Scientist: The target is a class A beta-lactamase catalytic domain-containing protein from Mycobacteriaceae: MRRPLRLFTSGAAVSLLAACTATGYSAQPVSPGPRLTVTAPLGTMAPLPEIPPDEPAPAFAGLADRERQATTQAAAAGADITAAVLDRNTGQLVTNGNTMPIAIASVVKLFIADDLLLQAAQGRATLTPEDHKMLNVMLRSSDDSAAEVFWNRSGGSAIVDRIVQRYGLKSTRRPGNGRWFNTISTAPDLVRYYDMLLSGAGGLPRKQVDLMLSYLSASTPTAPDGMVPGGVYNQRFGIPEGLFAEPVAVKQGWMCCIGSDWMHLSTGVIGPDRRYIMVIGSMQAAGDDAARRTITDAVRTMFPDGRI

The starting design is a 73-residue minibinder: KKKKRLEIELEMFLKFLEKFLERLLKILDKIQNGGNDSDSDSDFEKDMREFITFFMYFMNFLENFIEELEEER

The two are predicted to dock like this:
């Protein structure tokens, strides 16, 4: 029987865990958070959930070493990477120690969708069929026009403030110039966001969480390229390309340029049971093909068999 | 260091400018030669959305470029 209180501790424990972990394997989780714990003495009819004991995933064996290798290899290619991988069952978090704040580009569309879906779930907005079509293309193919519509409709940067408050994001900030793609966050904050999204601790009801994940699972290989009218951008870099043997639900972001660097950010949920969260970002003064290759190679170094 | 960074940013700026001009010419052509049929209106709306999206990124790039020039003074 797994620990009965795993879910109840996720909020506070995740915050402390993000601050404490680069230990990889050696972390011995005290039994995980909430389970459906029903200890009614009389008339007990529902069995407790039968969740097996949390064992470190085989791919987490040596992951910290491979993550350091990926970081070193990326640096040799001129890229500064930030990476975090969470096993939600064990609470084990492996990072490369880089918590650089970055403009997250289209990854902010997670926040825009979440905030909008909560408004609707609370009866503060009504989503039309067209709104649902826009949510679909915003999350699946990273449509910028839909993002702009929803950003302006829901109060712009105030969206980020509400998400920061709901999820307790300590290093996520509104965009300095009010443009959604300049929203600042970090790999630890995005891992926390995904973890709380999946558990419901951020306040979004299960139906809306599942809707978001359904779109992210259907992420398209290309997206309209806002910087090239009529063009497309390959958005499979990083997680979907490197973890090619896993079902993934991803939101990608890219921007040229922040200073002289291409920024690429690959984020998502990995596995058929949504067990793993990964966030990996890269800043590199290179062409777009080379920069996409660098972040994919980092994922492949961390997971050489294309699976966790 | 400064010279290499400026060269990269100027290349990106010129790229944006080229795409901006291409899109502007396409929109001007539609205005000058566009009919009132429904297919033409749908294409025009798509072209306008793509133009506005590109302009949004172009203005952001320009603002960052100006800020970097001011910091180097």
């Amino acid at each position: 029987m797994r620990r009965p209180l795993r879910l109840f501790t996720s909020g506070a424990a995740v915050s402390l865990l993000a601050a404490c972990t680069a230990t990889g394997y050696s972390a011995q989780p005290v039994s995980p958070g909430p389970r459906l714990t029903v200890t009614a003495p009389l008339g007990t009819m529902a069995p407790l959930p039968e969740i097996p004991p949390d064992e470190p995933a085989p791919a987490f064996a040596g992951l910290a070493d491979r993550e350091r290798q990926a970081t070193t290899q990326a640096a040799a290619a001129g890229a500064d990477i930030t990476a975090a991988v969470l096993d939600r069952n064990t609470g084990q978090l492996v990072t490369n120690g880089n918590t650089m704040p970055i403009a997250i580009a289209s990854v902010v569309k997670l926040f825009i969708a979440d905030d909008l879906l909560l408004q609707a779930a609370q009866g503060r907005a009504t989503l039309t069929p067209e709104d649902h079509k826009m949510l679909n293309v915003m999350l699946r193919s990273s449509d910028d026009s839909a993002a702009e519509v929803f950003w302006n409709r829901s109060g712009g940067s105030a969206i980020v403030d509400r998400i920061v408050q709901r999820y307790g994001l300590k290093s996520t900030r509104r965009p300095g110039n009010g443009r959604w793609f300049n929203t600042i966050s970090t790999a630890p904050d995005l891992v926390r966001y995904y973890d709380m999204l999946l558990s419901g601790a951020g306040g979004l009801p299960r139906k809306q969480v599942d809707l978001m994940l359904s779109y992210l699972s259907a992420s398209t290989p290309t997206a309209p390229d806002g910087m090239v009218p009529g063009g497309v951008y390959n958005q499979r870099f990083g997680i979907p390309e490197g973890l090619f043997a896993e079902p993934v639900a991803v939101k990608q972001g890219w921007m040229c340029c922040i200073g002289s660097d291409w920024m690429h950010l690959s984020t998502g949920v990995i596995g058929p049971d949504r067990r793993y969260i990964m966030v990996i970002g890269s800043m590199q003064a290179a062409g777009d093909d080379a920069a996409r290759r660098t972040i994919t190679d980092a994922v492949r170094t961390m997971f050489p068999d294309g699976r966790i | 260091k400064k010279k290499k960074r400026l060269e990269i940013e100027l290349e990106m700026f010129l790229k944006f400018l080229e795409k901006f001009l291409e899109r502007l010419l396409k929109i001007l052509d539609k205005i000058q030669n566009g009919g009132n049929d429904s297919d033409s209106d749908s294409d025009f709306e798509k072209d306008m959305r793509e133009f506005i999206t590109f302009f949004m990124y172009f203005m952001n790039f320009l603002e960052n470029f100006i800020e970097e020039l001011e910091e180097e003074r």

Where does it sit?

Colleague: Its first helix lies against target M227, P229, C256 and S260. Its second covers target D144, G226 and the loop containing R179, F181 and N182. The structures and binding effects here may be plausible, but all are computed rather than measured.

Scientist: The first trial combines R49I, T53V and F54H in the second helix. R49 grazes target S145, T53 touches D144 and G226, and F54 rests on M227 and P229. What happens?

Colleague: The combination is expected to help and becomes the best design so far. I49 packs against target S145, E148 and V149, V53 meets D144 and E148, and H54 hydrogen-bonds to the G226 backbone. Better packing and a polar ring could both contribute, though binder Y57 loses its bond to target D144.

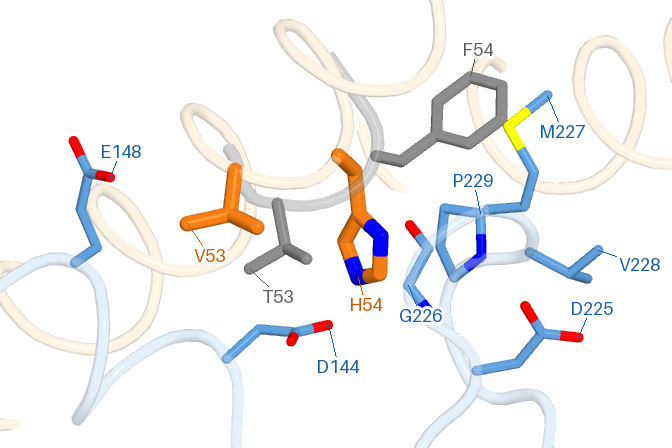
F54H and T53V near target D144, E148, G226 and P229, with old side chains gray, new ones orange and target residues blue. Dashes in these pictures mark polar contacts in a single prediction; a bond that most other predictions lack is treated as absent in the text.

Scientist: What about F16Q, in the first helix? F16 lies on target M227 and P229.

Colleague: That is expected to hurt. Q16 keeps only M227, and binder M12 loses contact with that residue. A polar amide probably covers this nonpolar patch less well than an aromatic ring.

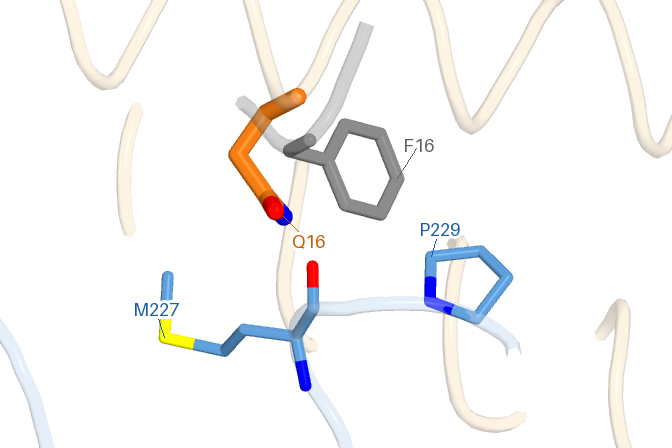
F16Q beside target M227 and P229.

Scientist: Suppose we pair K15I with I49E. K15 touches target V228, and I49 sits against S145, E148 and V149.

Colleague: Together they are expected to hurt badly. No reliable binding arrangement emerges, so there are no contacts to interpret. Glutamate might be repelled by target E148, but either substitution could be responsible.

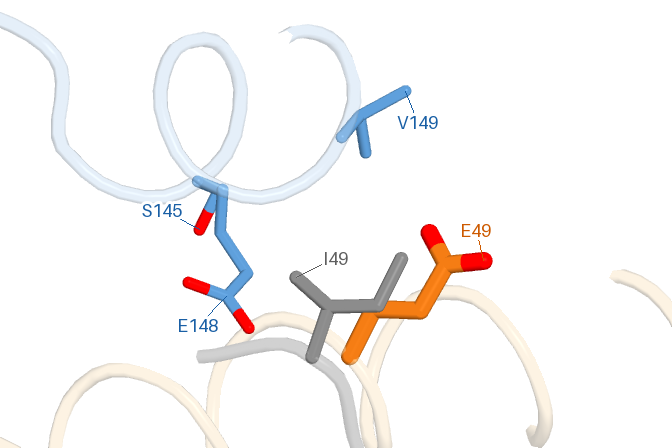
I49E with target S145, E148 and V149.

Scientist: And I49R alone, returning arginine to that same patch?

Colleague: The reversal is expected to hurt. R49 only brushes target S145 and V149, and binder E9 loses its hydrogen bond to target S260. This isolates a benefit of isoleucine, whose compact nonpolar shape probably fits better than a long, charged chain.

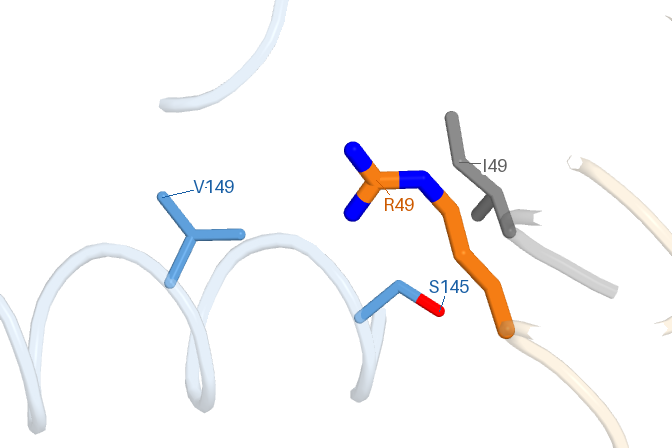
I49R near target S145 and V149.

Scientist: Next come I8L, R23I and M56I. I8 contacts target A285 and A286, R23 contacts P229, and M56 contacts E148 and F181.

Colleague: This set is expected to hurt, so I49, V53 and H54 remain our only changes. L8 and I23 find no lasting partners, while I56 touches target R179 and F181. Lost packing along the first helix may explain it, even though the substitutions there are hydrophobic.

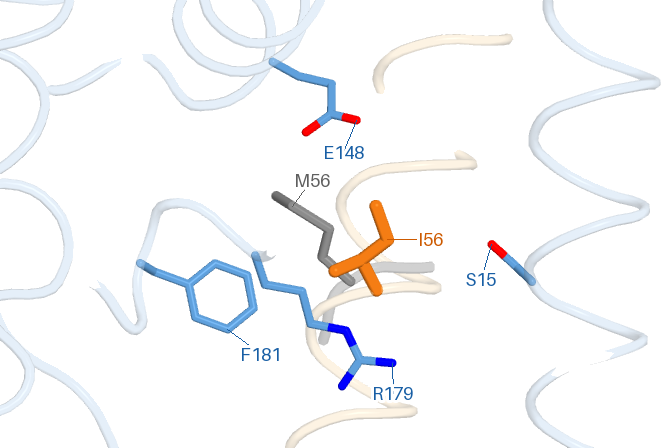
M56I among target E148, R179 and F181.

Scientist: How does Y57H fare? The tyrosine nestles against target F181, G226 and M227.

Colleague: It is expected to help, and we carry it forward. H57 keeps all three contacts and hydrogen-bonds to target D144. The smaller ring may satisfy that carboxylate while fitting more comfortably. Tyrosine makes such a bond in several poorer variants, so the bond alone is unlikely to be the whole explanation.

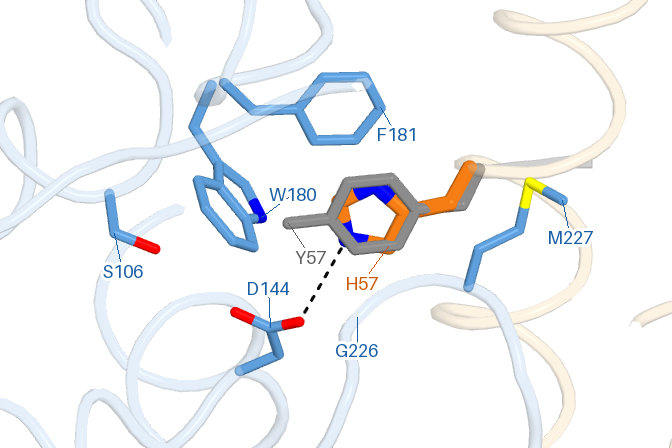
Y57H amid target D144, F181, G226 and M227.

Scientist: K19 in the first helix touches target V228 and P229. What does K19G do?

Colleague: It is expected to make little difference, and is not kept. G19 hardly reaches P229, and binder H54 loses a bond to the target's M227 backbone. The lysine side chain seems dispensable.

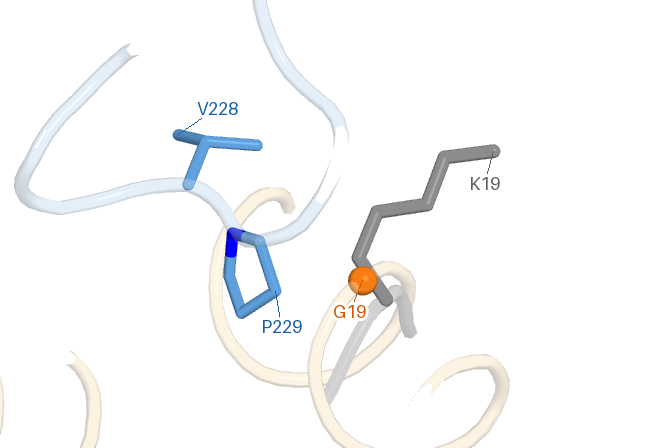
K19G next to target V228 and P229.

Scientist: Then take K19A with E68W. K19 has those same partners, and E68, late in the second helix, touches target S260.

Colleague: The pair is expected to help, giving a new best design so far. A19 retains target P229, W68 lies across G259 and S260, and binder R5 gains a bond to the G259 backbone. The broad indole may suit this loop of small residues, while alanine favors a helix. Neither is tested alone, so the credit is shared.

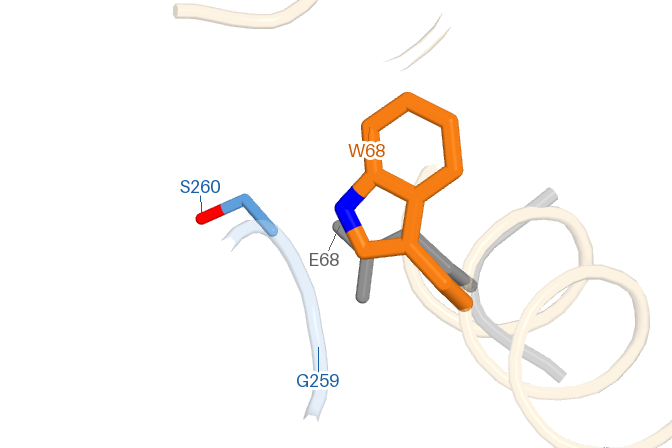
E68W beside target G259 and S260.

Scientist: What of E9L, I52K and M56L? E9 and I52 have no stable partners now, while M56 touches target R179 and F181.

Colleague: Predicted binding is essentially unchanged, so they are dropped. L9 reaches target C257 and S260, K52 forms a salt bridge with E148, and L56 keeps F181. Binder R5 loses its bond to target G259, so gains and losses may cancel.

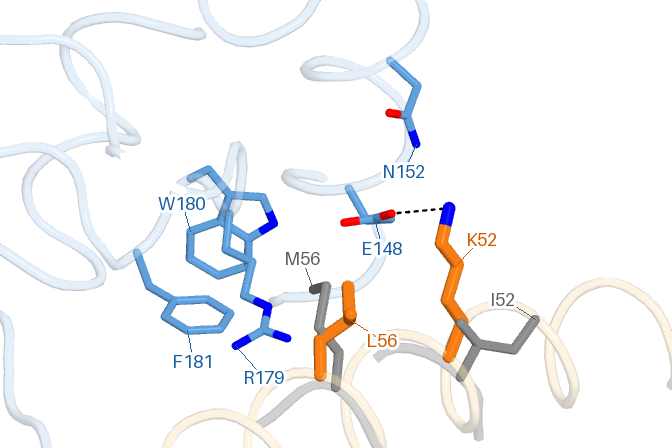
M56L and I52K near target E148, R179 and F181.

Scientist: Consider A19I with N60L. A19 touches target P229, and N60 hydrogen-bonds to R179 and N182 while packing on F181.

Colleague: These are expected to hurt severely, and the complex can no longer be modelled with confidence. Leucine cannot make asparagine's side-chain hydrogen bonds, which is a plausible cause, but isoleucine might also crowd target P229.

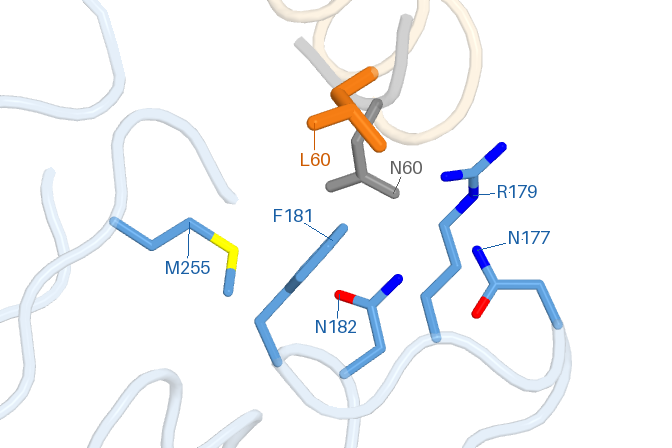
N60L with target N177, R179, F181 and N182.

Scientist: And M12L with M56L? M12 sits among target M227, C256 and W262, and M56 against R179 and F181.

Colleague: The expected effect is about neutral, and both methionines stay. L12 keeps target C256 and W262, L56 makes only glancing contacts, and binder I8 picks up target W262 and A286. That neighboring packing may compensate for leucine's shorter reach.

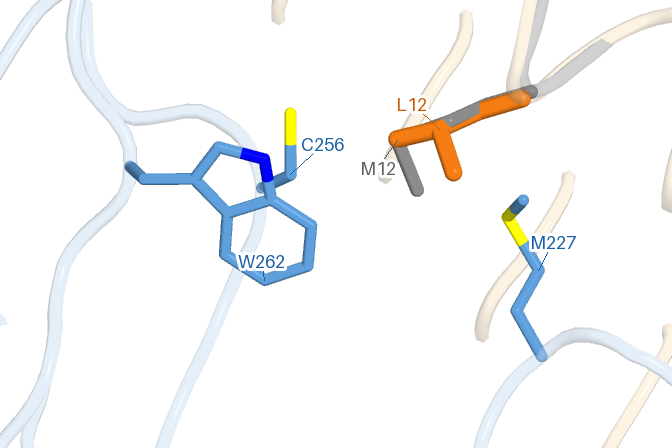
M12L among target M227, C256 and W262.

Scientist: Now M12L comes with F20I and R23Q. M12 has that same pocket, and F20 and R23 both touch target P229.

Colleague: This trial is expected to hurt. The binder shifts, L12 barely reaches target C256, and I20 loses P229, although Q23 keeps it. Since M12L is tolerated in the previous combination, the substitutions near the proline are likelier causes, perhaps through loss of the aromatic ring.

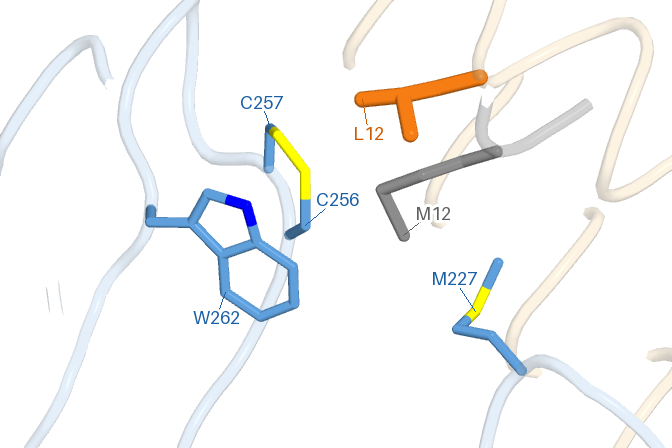
M12L near target M227, C256, C257 and W262.

Scientist: What about S40A, D41L and M56L? S40 and D41, early in the second helix, make no consistent target contact, and M56 touches target R179 and F181.

Colleague: They are expected to hurt. A40 and L41 gain no partners, and L56 only skims its neighbors. M56L also appears in two neutral trials, so contacts explain little here. Serine and aspartate may help stabilize the start of the helix.

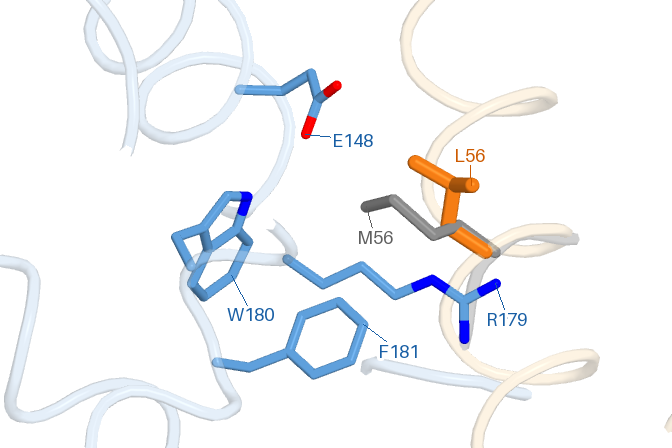
M56L beside target E148, R179 and F181.

Scientist: And F13G with E50A? F13 has no regular target partner, and E50 grazes target S145.

Colleague: No real change is expected, and neither is kept. G13 stays out of contact and A50 still grazes S145. A new salt bridge between binder K46 and target E130 brings no evident benefit.

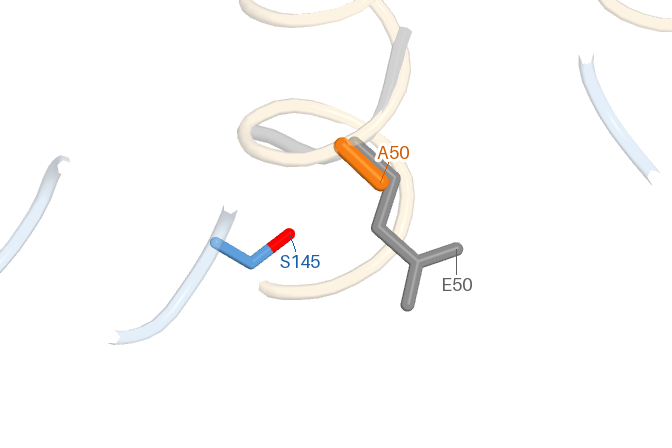
E50A near target S145.

Scientist: Which design comes out best overall?

Colleague: The one carrying K19A, R49I, T53V, F54H, Y57H and E68W, predicted to bind far better than the start, with a confidently modelled interface: KKKKRLEIELEMFLKFLEAFLERLLKILDKIQNGGNDSDSDSDFEKDMIEFIVHFMHFMNFLENFIEWLEEER

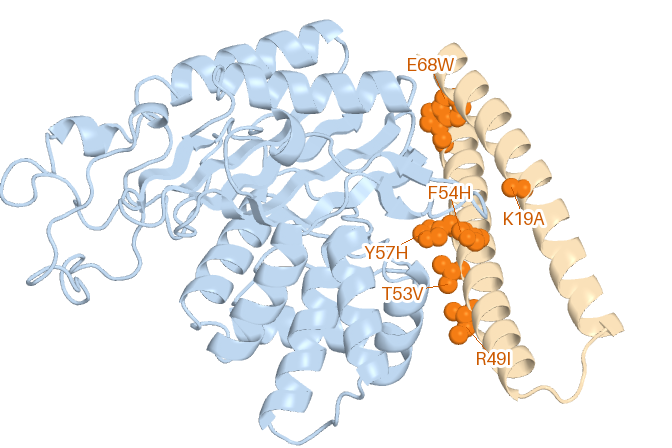
The whole final complex, with the target pale blue, the binder pale orange and side chains that differ from the start as orange spheres.

Scientist: So what does this target want from a binder?

Colleague: The predictions favor nonpolar cover over target M227 and P229, especially from binder F16, supported by M12 and F20. They favor isoleucine at binder position 49 against target S145 and V149, and histidine at 57 bonding to target D144. Binder V53, H54, A19 and W68 belong to helpful combinations, with H54 bonding to target backbone and W68 covering G259 and S260. Binder N60 looks worth keeping polar for target R179 and N182.

They argue against glutamine at binder position 16 and charge at 49. Evidence from combined substitutions also cautions against stripping contacts from the first helix, pairing I19 with L60, or replacing S40 and D41 with nonpolar residues.